User: The target is a DUF6894 domain-containing protein from Rhizobium, possibly just one domain of it: MVMTRFYFHIRHGDQVERDLEGIEFPSVQAAEQEALKAAREMVAELVMQGQRIQDKIFEIDDEDGNRVLAVPFLSTVID

The starting binder is a nanobody, numbered sequentially along its chain: QVQLQESGGGLVQAGGSLRLSCAASGNIASIFGFGWYRQAPGKEREFVAAIYAGGATNYADSVKGRFTISRDNAKNTVYLQMNSLKPEDTAVYYCASASGKYWGQGTQVTVSS

Modelled complex:
């Protein structure tokens, strides 16, 4: 099984928090499922703390630096 | 601001087990992932394992099958279960956020032959 490493950077406005190590997945679709689950969990934690949901985006790159996915956090609650 | 505090290190004989803990506090809702790194004397710091908010995990090849990372969201704590320990696992183990922005102070693990 061929695994590819994906980097889950998080953009909030003009600021980007970079993912240092990345995560190996067998496909872009598998990486997308992690991004959706992670965004949902992080949004749920904000709600539990009584905080506003932030307009953040997972910007997911492959090992070559190519952007292969973008998953807005808000898409997990309002799609 | 996120604070990370490691515990659970110590001296163990080869073949033994230890469980490290990393307690996180502060604005943890902003943290996508947590990881463990280690640094042995005279060596560069190396990645050991990470766990992410969606449940995905990542392990260095040298620890796959022996170490297990997990998290307890209710306690805001990440664990590293280390089984089948070897002398080459001897190092200071650091908890860190996946972005590398926040680091703990480290806990010593010593594996004697």
């Amino acid at each position: 099984m061929v695994m590819t490493r994906f980097y889950f950077h998080i953009r909030h406005g003009d600021q980007v928090e970079r993912d240092l190590e990345g995560i190996e997945f067998p496909s872009v679709q598998a990486a997308e499922q992690e991004a959706l689950k992670a965004a949902r969990e992080m949004v749920a934690e904000l709600v539990m703390q009584g905080q506003r949901i932030q307009d953040k985006i997972f910007e997911i790159d492959d090992e070559d630096g190519n952007r292969v996915l973008a998953v807005p956090f808000l898409s997990t609650v309002i799609d | 601001q996120v604070q990370l505090q490691e515990s659970g290190g110590g001296l163990v004989q080869a073949g033994g087990s230890l469980r490290l803990s990393c307690a996180a506090s502060g604005n943890i809702a902003s943290i996508f992932g947590f990881g463990w790194y280690r640094q042995a004397p005279g060596k560069e710091r190396e990645f050991v394992a990470a766990i992410y908010a969606g449940g995905a995990t990542n392990y260095a090849d040298s620890v796959k099958g022996r170490f297990t990372i997990s998290r307890d969201n209710a306690k805001n704590t990440v664990y590293l279960q280390m089984n089948s320990l070897k002398p080459e696992d001897t190092a200071v183990y650091y908890c860190a956020s996946a972005s590398g922005k926040y680091w703990g102070q480290g806990t010593q693990v010593t594996v004697s032959s």

Where do they meet?

Expert: The site spans a helical face of the target, from E34 to Q49, neighbouring strands bearing F8, I23 and F58, and a loop from R18 to G22. All three CDRs and part of the nanobody's framework take part. Every structure and outcome here is computed rather than measured, and may be mistaken.

User: The first candidate is F32->Y in the binder's CDR1, where the phenylalanine rests against target F8, I23, A38, M42 and F58. Which word fits its binding, stronger or weaker?

Expert: Stronger, by prediction, so it becomes the incumbent. Y32 keeps most of that packing, trades target I23 for I10 and hydrogen-bonds to target E34. Adding a polar bond while retaining the ring probably helps, although binder Y52 loses its bond to the target's G22 backbone.

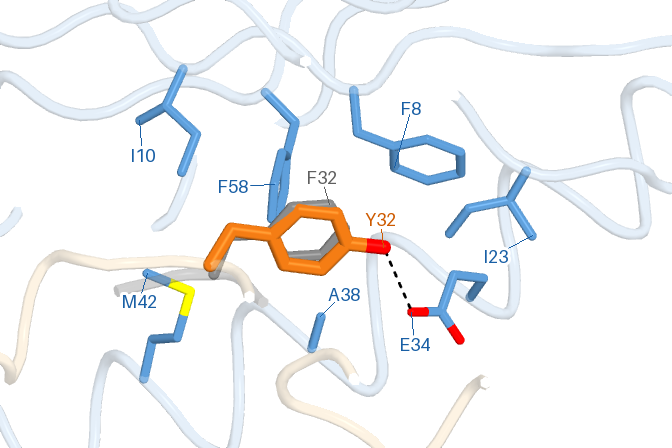
F32->Y beside target F8, E34, M42 and F58, with the old side chain gray, the new one orange and target residues blue. In every panel, a dashed line is a polar contact in that particular model; only those that persist from model to model count as bonds in the text.

User: Next is Y52->K in CDR2, where the tyrosine lies against target I23. Is binding diminished?

Expert: Yes, it is predicted to fall sharply. K52 still touches I23 and forms a salt bridge with target D19, but binder Y32 and N58 lose hydrogen bonds to the target. A charge pair on a flexible chain seems a poor replacement for a broad, rigid ring.

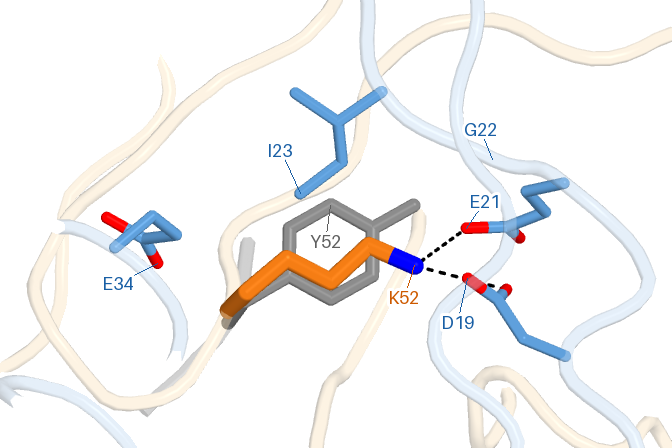
Y52->K with target D19, G22 and I23.

User: Y32->D replaces the binder ring that contacts target F8, I10, A38, M42 and F58 and bonds to E34. A colleague thinks it binds more poorly than the incumbent. Is that true?

Expert: The prediction agrees, by a wide margin. No reliable binding arrangement emerges. Aspartate would put a negative charge among hydrophobic side chains and near target E34, which is probably costly.

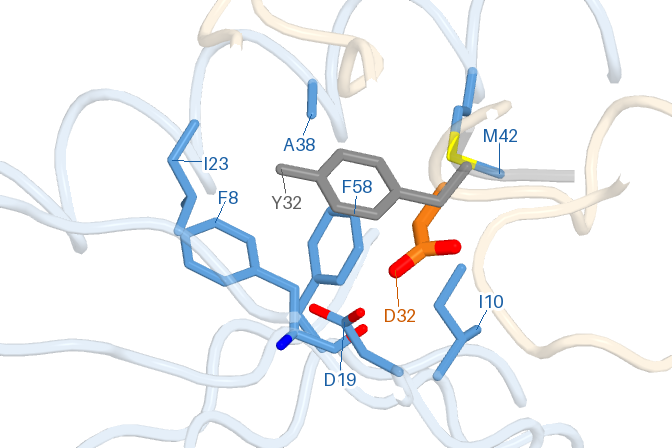
Y32->D with target F8, I10, M42 and F58.

User: Y32->I replaces the same tyrosine, with its hydrophobic contacts and its bond to target E34. Does binding survive intact?

Expert: Yes, and in the model it improves, making this the incumbent. I32 touches only target F8 and F58, but binder Y52 now packs against target F8 and D19 and hydrogen-bonds to D19. A smaller hydrophobic residue may give Y52 room to settle. That apparently outweighs losing the E34 bond and two others, from binder G54 to target K37 and binder N58 to target G22.

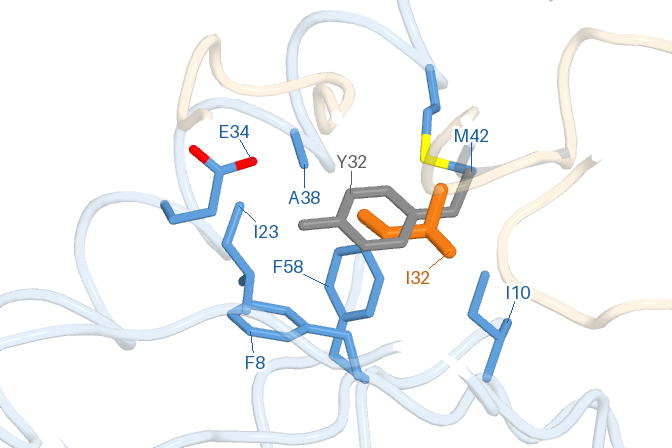
Y32->I with target F8, E34 and F58.

User: One candidate combines T57->I and N58->G in CDR2 with A98->S in CDR3. Binder T57 grazes target I23, N58 packs against it, and A98 makes backbone-to-backbone hydrogen bonds with target L20 and E21. Stronger or weaker?

Expert: Predicted stronger, and all three substitutions carry forward. I57 and G58 only brush target I23, while S98 keeps the same backbone bonds. These contacts do not explain the gain, and no single substitution can be credited.

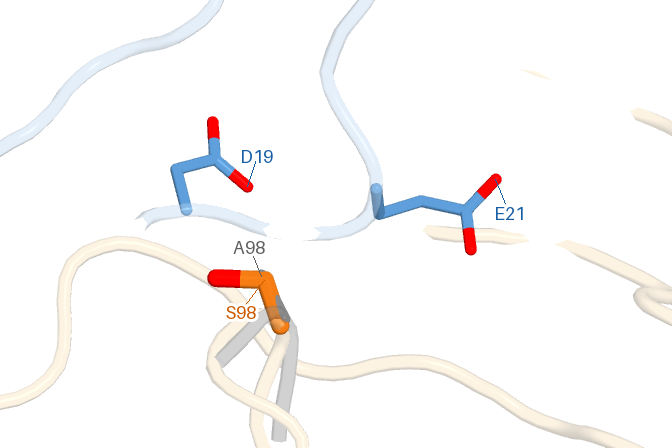
A98->S with target D19 and E21.

User: Now Y52->D, G58->L and S98->R together. Binder Y52 contacts target F8, D19, G22 and I23, bonding to D19 and the G22 backbone. Binder G58 skims target I23, and S98 pairs with the L20 and E21 backbone. Is binding diminished?

Expert: Yes, severely, according to the prediction, which finds no dependable pose. Replacing the ring with an acid near target D19 is a plausible cause, but the added bulk at binder positions 58 and 98 could also contribute.

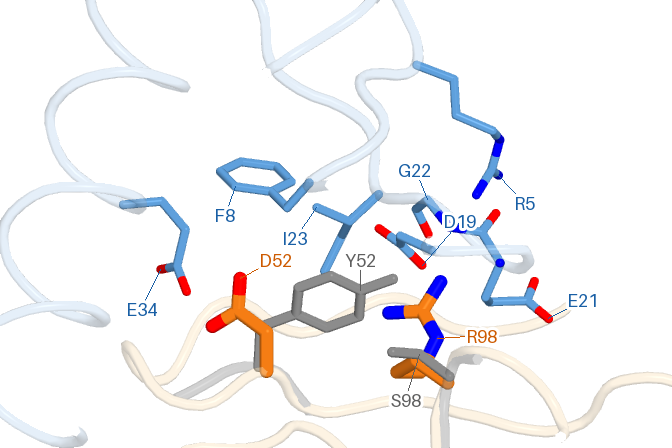
Y52->D and S98->R, laid onto the earlier design's pose, with target F8, D19, E21 and I23.

User: In the incumbent, binder I32 packs against target F58. My colleague expects I32->W to bind more poorly. Do you agree?

Expert: Yes, it is computed to bind far more poorly. W32 reaches target F8, I10, D19, M42 and F58, but binder Y52 stops packing against D19 and S98 loses its backbone bond to target E21. Tryptophan probably crowds its neighbours, so touching more of the target brings no net benefit.

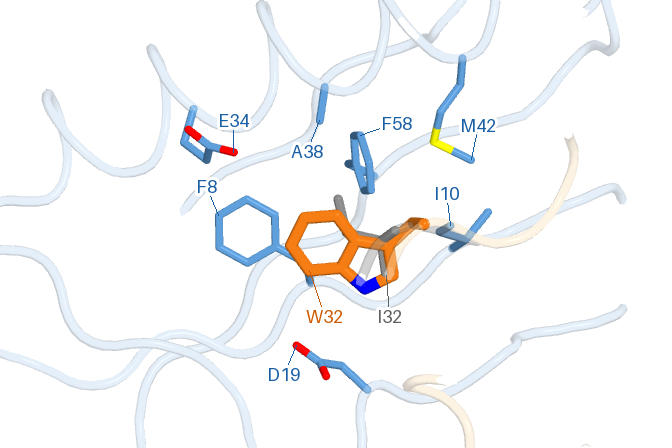
I32->W with target F8, I10, D19, M42 and F58.

User: Y52->S keeps a hydroxyl where the binder's tyrosine contacts target F8 and I23 and bonds to D19 and G22. Does binding survive?

Expert: No, predicted binding weakens greatly, with no trustworthy pose. Serine is probably too short to fill the space or carry its hydroxyl to the same partners. Together with the lysine result, this suggests the ring itself matters.

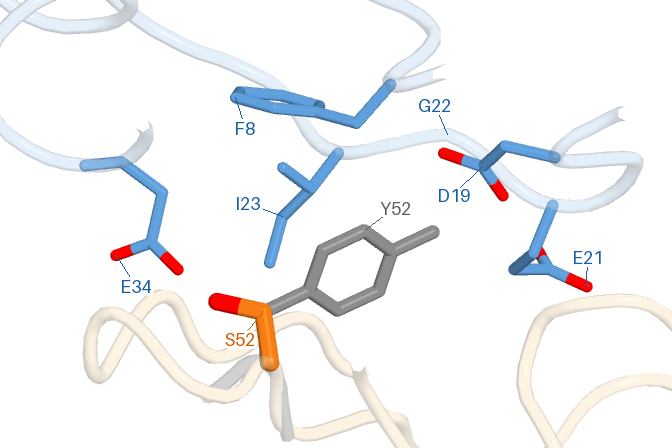
Y52->S, laid onto the earlier design's pose, with target F8, D19, G22 and I23.

User: I57->T restores the binder's original residue where isoleucine only grazes target I23. Stronger or weaker?

Expert: Neither; the predictions are about equal, and I57 stays. T57 makes the same glancing contact, though binder A56 no longer packs against target I23. The earlier three-way gain therefore probably owes more to N58->G, A98->S or both.

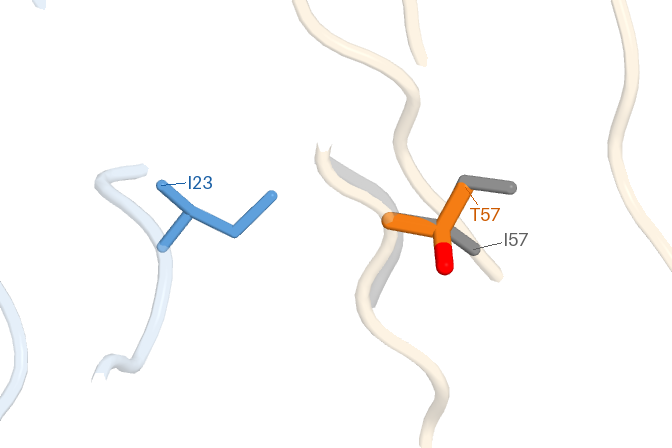
I57->T with target I23.

User: I28->V shortens a CDR1 side chain that leans on target E45. Is binding diminished?

Expert: No, modelled binding is essentially undiminished, and the incumbent stands. V28 has no persistent contact with the target, suggesting that the contact with E45 contributes little.

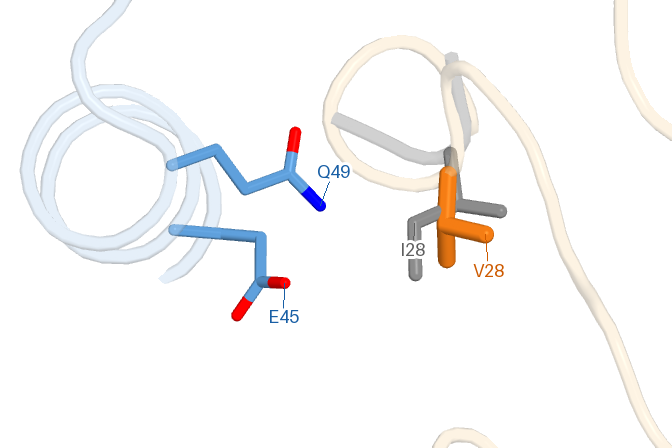
I28->V with target E45 and Q49.

User: A50->R changes a CDR2 alanine that just brushes target E21. Is my colleague right that it binds more poorly?

Expert: Yes, far more poorly in the prediction. R50 packs against E21 but forms no salt bridge. Binder Y37 and F47 already meet that glutamate, so a long charged chain may crowd the spot, though the contacts alone do not establish this.

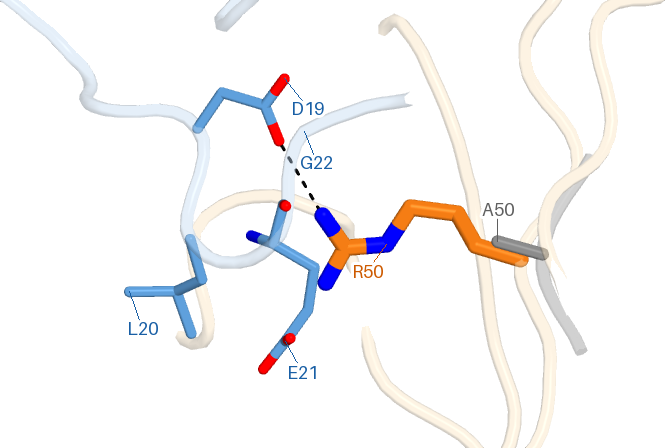
A50->R with target D19, L20, E21 and G22.

User: Binder G54 in CDR2 hydrogen-bonds through its backbone to target E34. Does binding come through G54->E intact?

Expert: No, it is expected to weaken drastically, and the complex cannot be placed with confidence. A side chain may not fit this close to the helix, and an acidic one would also face target E34 and E41.

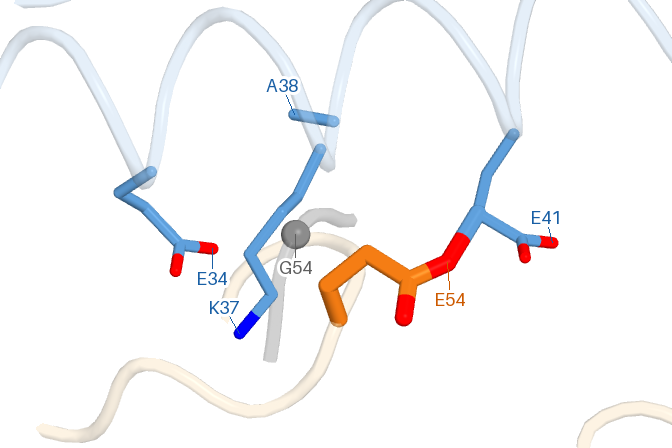
G54->E with target E34, K37, A38 and E41.

User: And G54->P, at the same glycine with its backbone bond to target E34: stronger or weaker?

Expert: Much weaker by prediction, again without a credible pose. Proline lacks the amide hydrogen for that bond and restricts the backbone. Since both replacements fare badly, the loop probably depends on glycine's small size or conformational freedom.

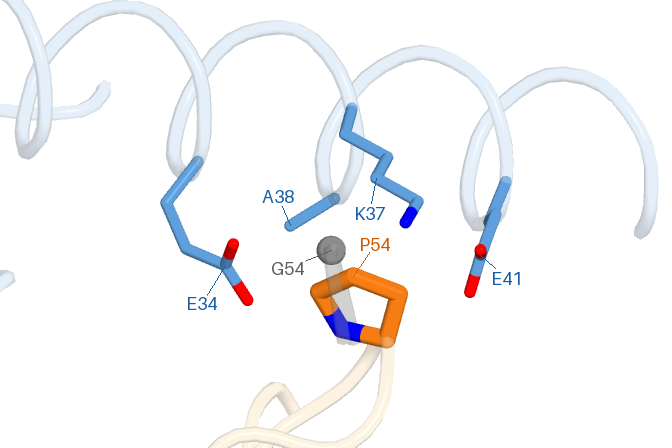
G54->P with target E34, K37, A38 and E41.

User: I28->H puts a polar ring where the binder's isoleucine meets target E45. Does that diminish binding?

Expert: No, computed binding is about level, so I28 remains. H28 only lightly touches target Q49. As with valine, the result suggests a tolerant position at the edge of the site.

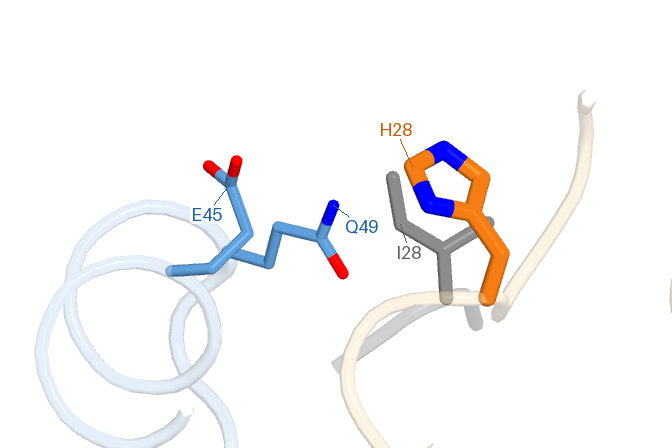
I28->H with target E45 and Q49.

User: A29->T enlarges a CDR1 residue that sits against target E45 and L46. My colleague suspects poorer binding. Is that so?

Expert: No, predicted binding is comparable, and the incumbent is kept. T29 rests on the same two residues, so there appears to be room for a slightly larger side chain but no reward for it.

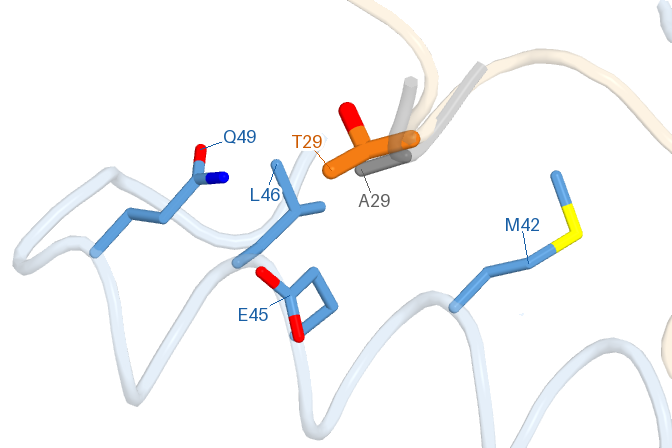
A29->T with target E45 and L46.

User: Consider A56->R, I57->T and S98->G together. Binder A56 nestles against target I23, F25 and E34, with a backbone bond to E34. Binder I57 skims target I23, and S98 bonds to the L20 and E21 backbone. Does binding survive intact?

Expert: No, the predicted loss is large, and no convincing pose remains. I57->T is tolerated alone, so suspicion falls on the other two. Arginine may overfill alanine's niche, and glycine may loosen the CDR3 backbone pairing, but their effects cannot be separated.

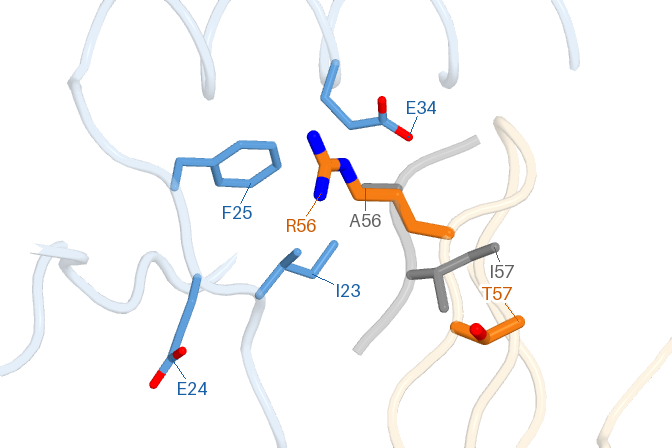
A56->R and I57->T with target I23, F25 and E34.

User: Which design comes out best overall?

Expert: The one carrying F32->I, T57->I, N58->G and A98->S. Its interface is confidently modelled, and it is predicted to bind far better than the starting nanobody: QVQLQESGGGLVQAGGSLRLSCAASGNIASIIGFGWYRQAPGKEREFVAAIYAGGAIGYADSVKGRFTISRDNAKNTVYLQMNSLKPEDTAVYYCASSSGKYWGQGTQVTVSS

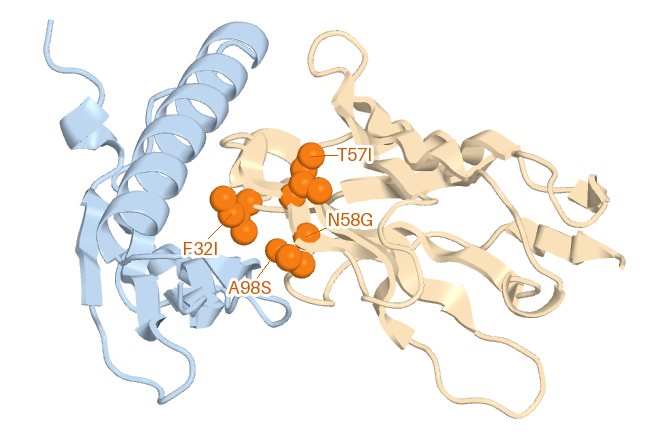
The whole final complex, with the target pale blue, the binder pale orange and side chains that differ from the start as orange spheres.

User: What does this target want from a binder?

Expert: The predictions favor a compact hydrophobic residue at binder position 32, against target F58, and a tyrosine at 52 that covers target F8 and I23 while bonding to D19 and the G22 backbone. They favor keeping the binder's A53 to A56 stretch small, especially G54, so that it lies close to the helix and its backbone bonds to target E34.

Along the target's E17 to E21 stretch, the favored design pairs the backbone of binder S98 with L20 and E21, bonds binder S99 to E17, and holds E21 with binder Y37 and F47. Binder positions 28, 29 and 57 tolerate the changes tried.

The predictions disfavor aspartate or tryptophan at binder position 32, losing the ring at 52, replacing G54, and arginine at 50. Although the site is rich in acidic residues, no candidate that adds lysine or arginine improves on the incumbent, so close fit and backbone hydrogen bonds appear to matter more than added positive charge.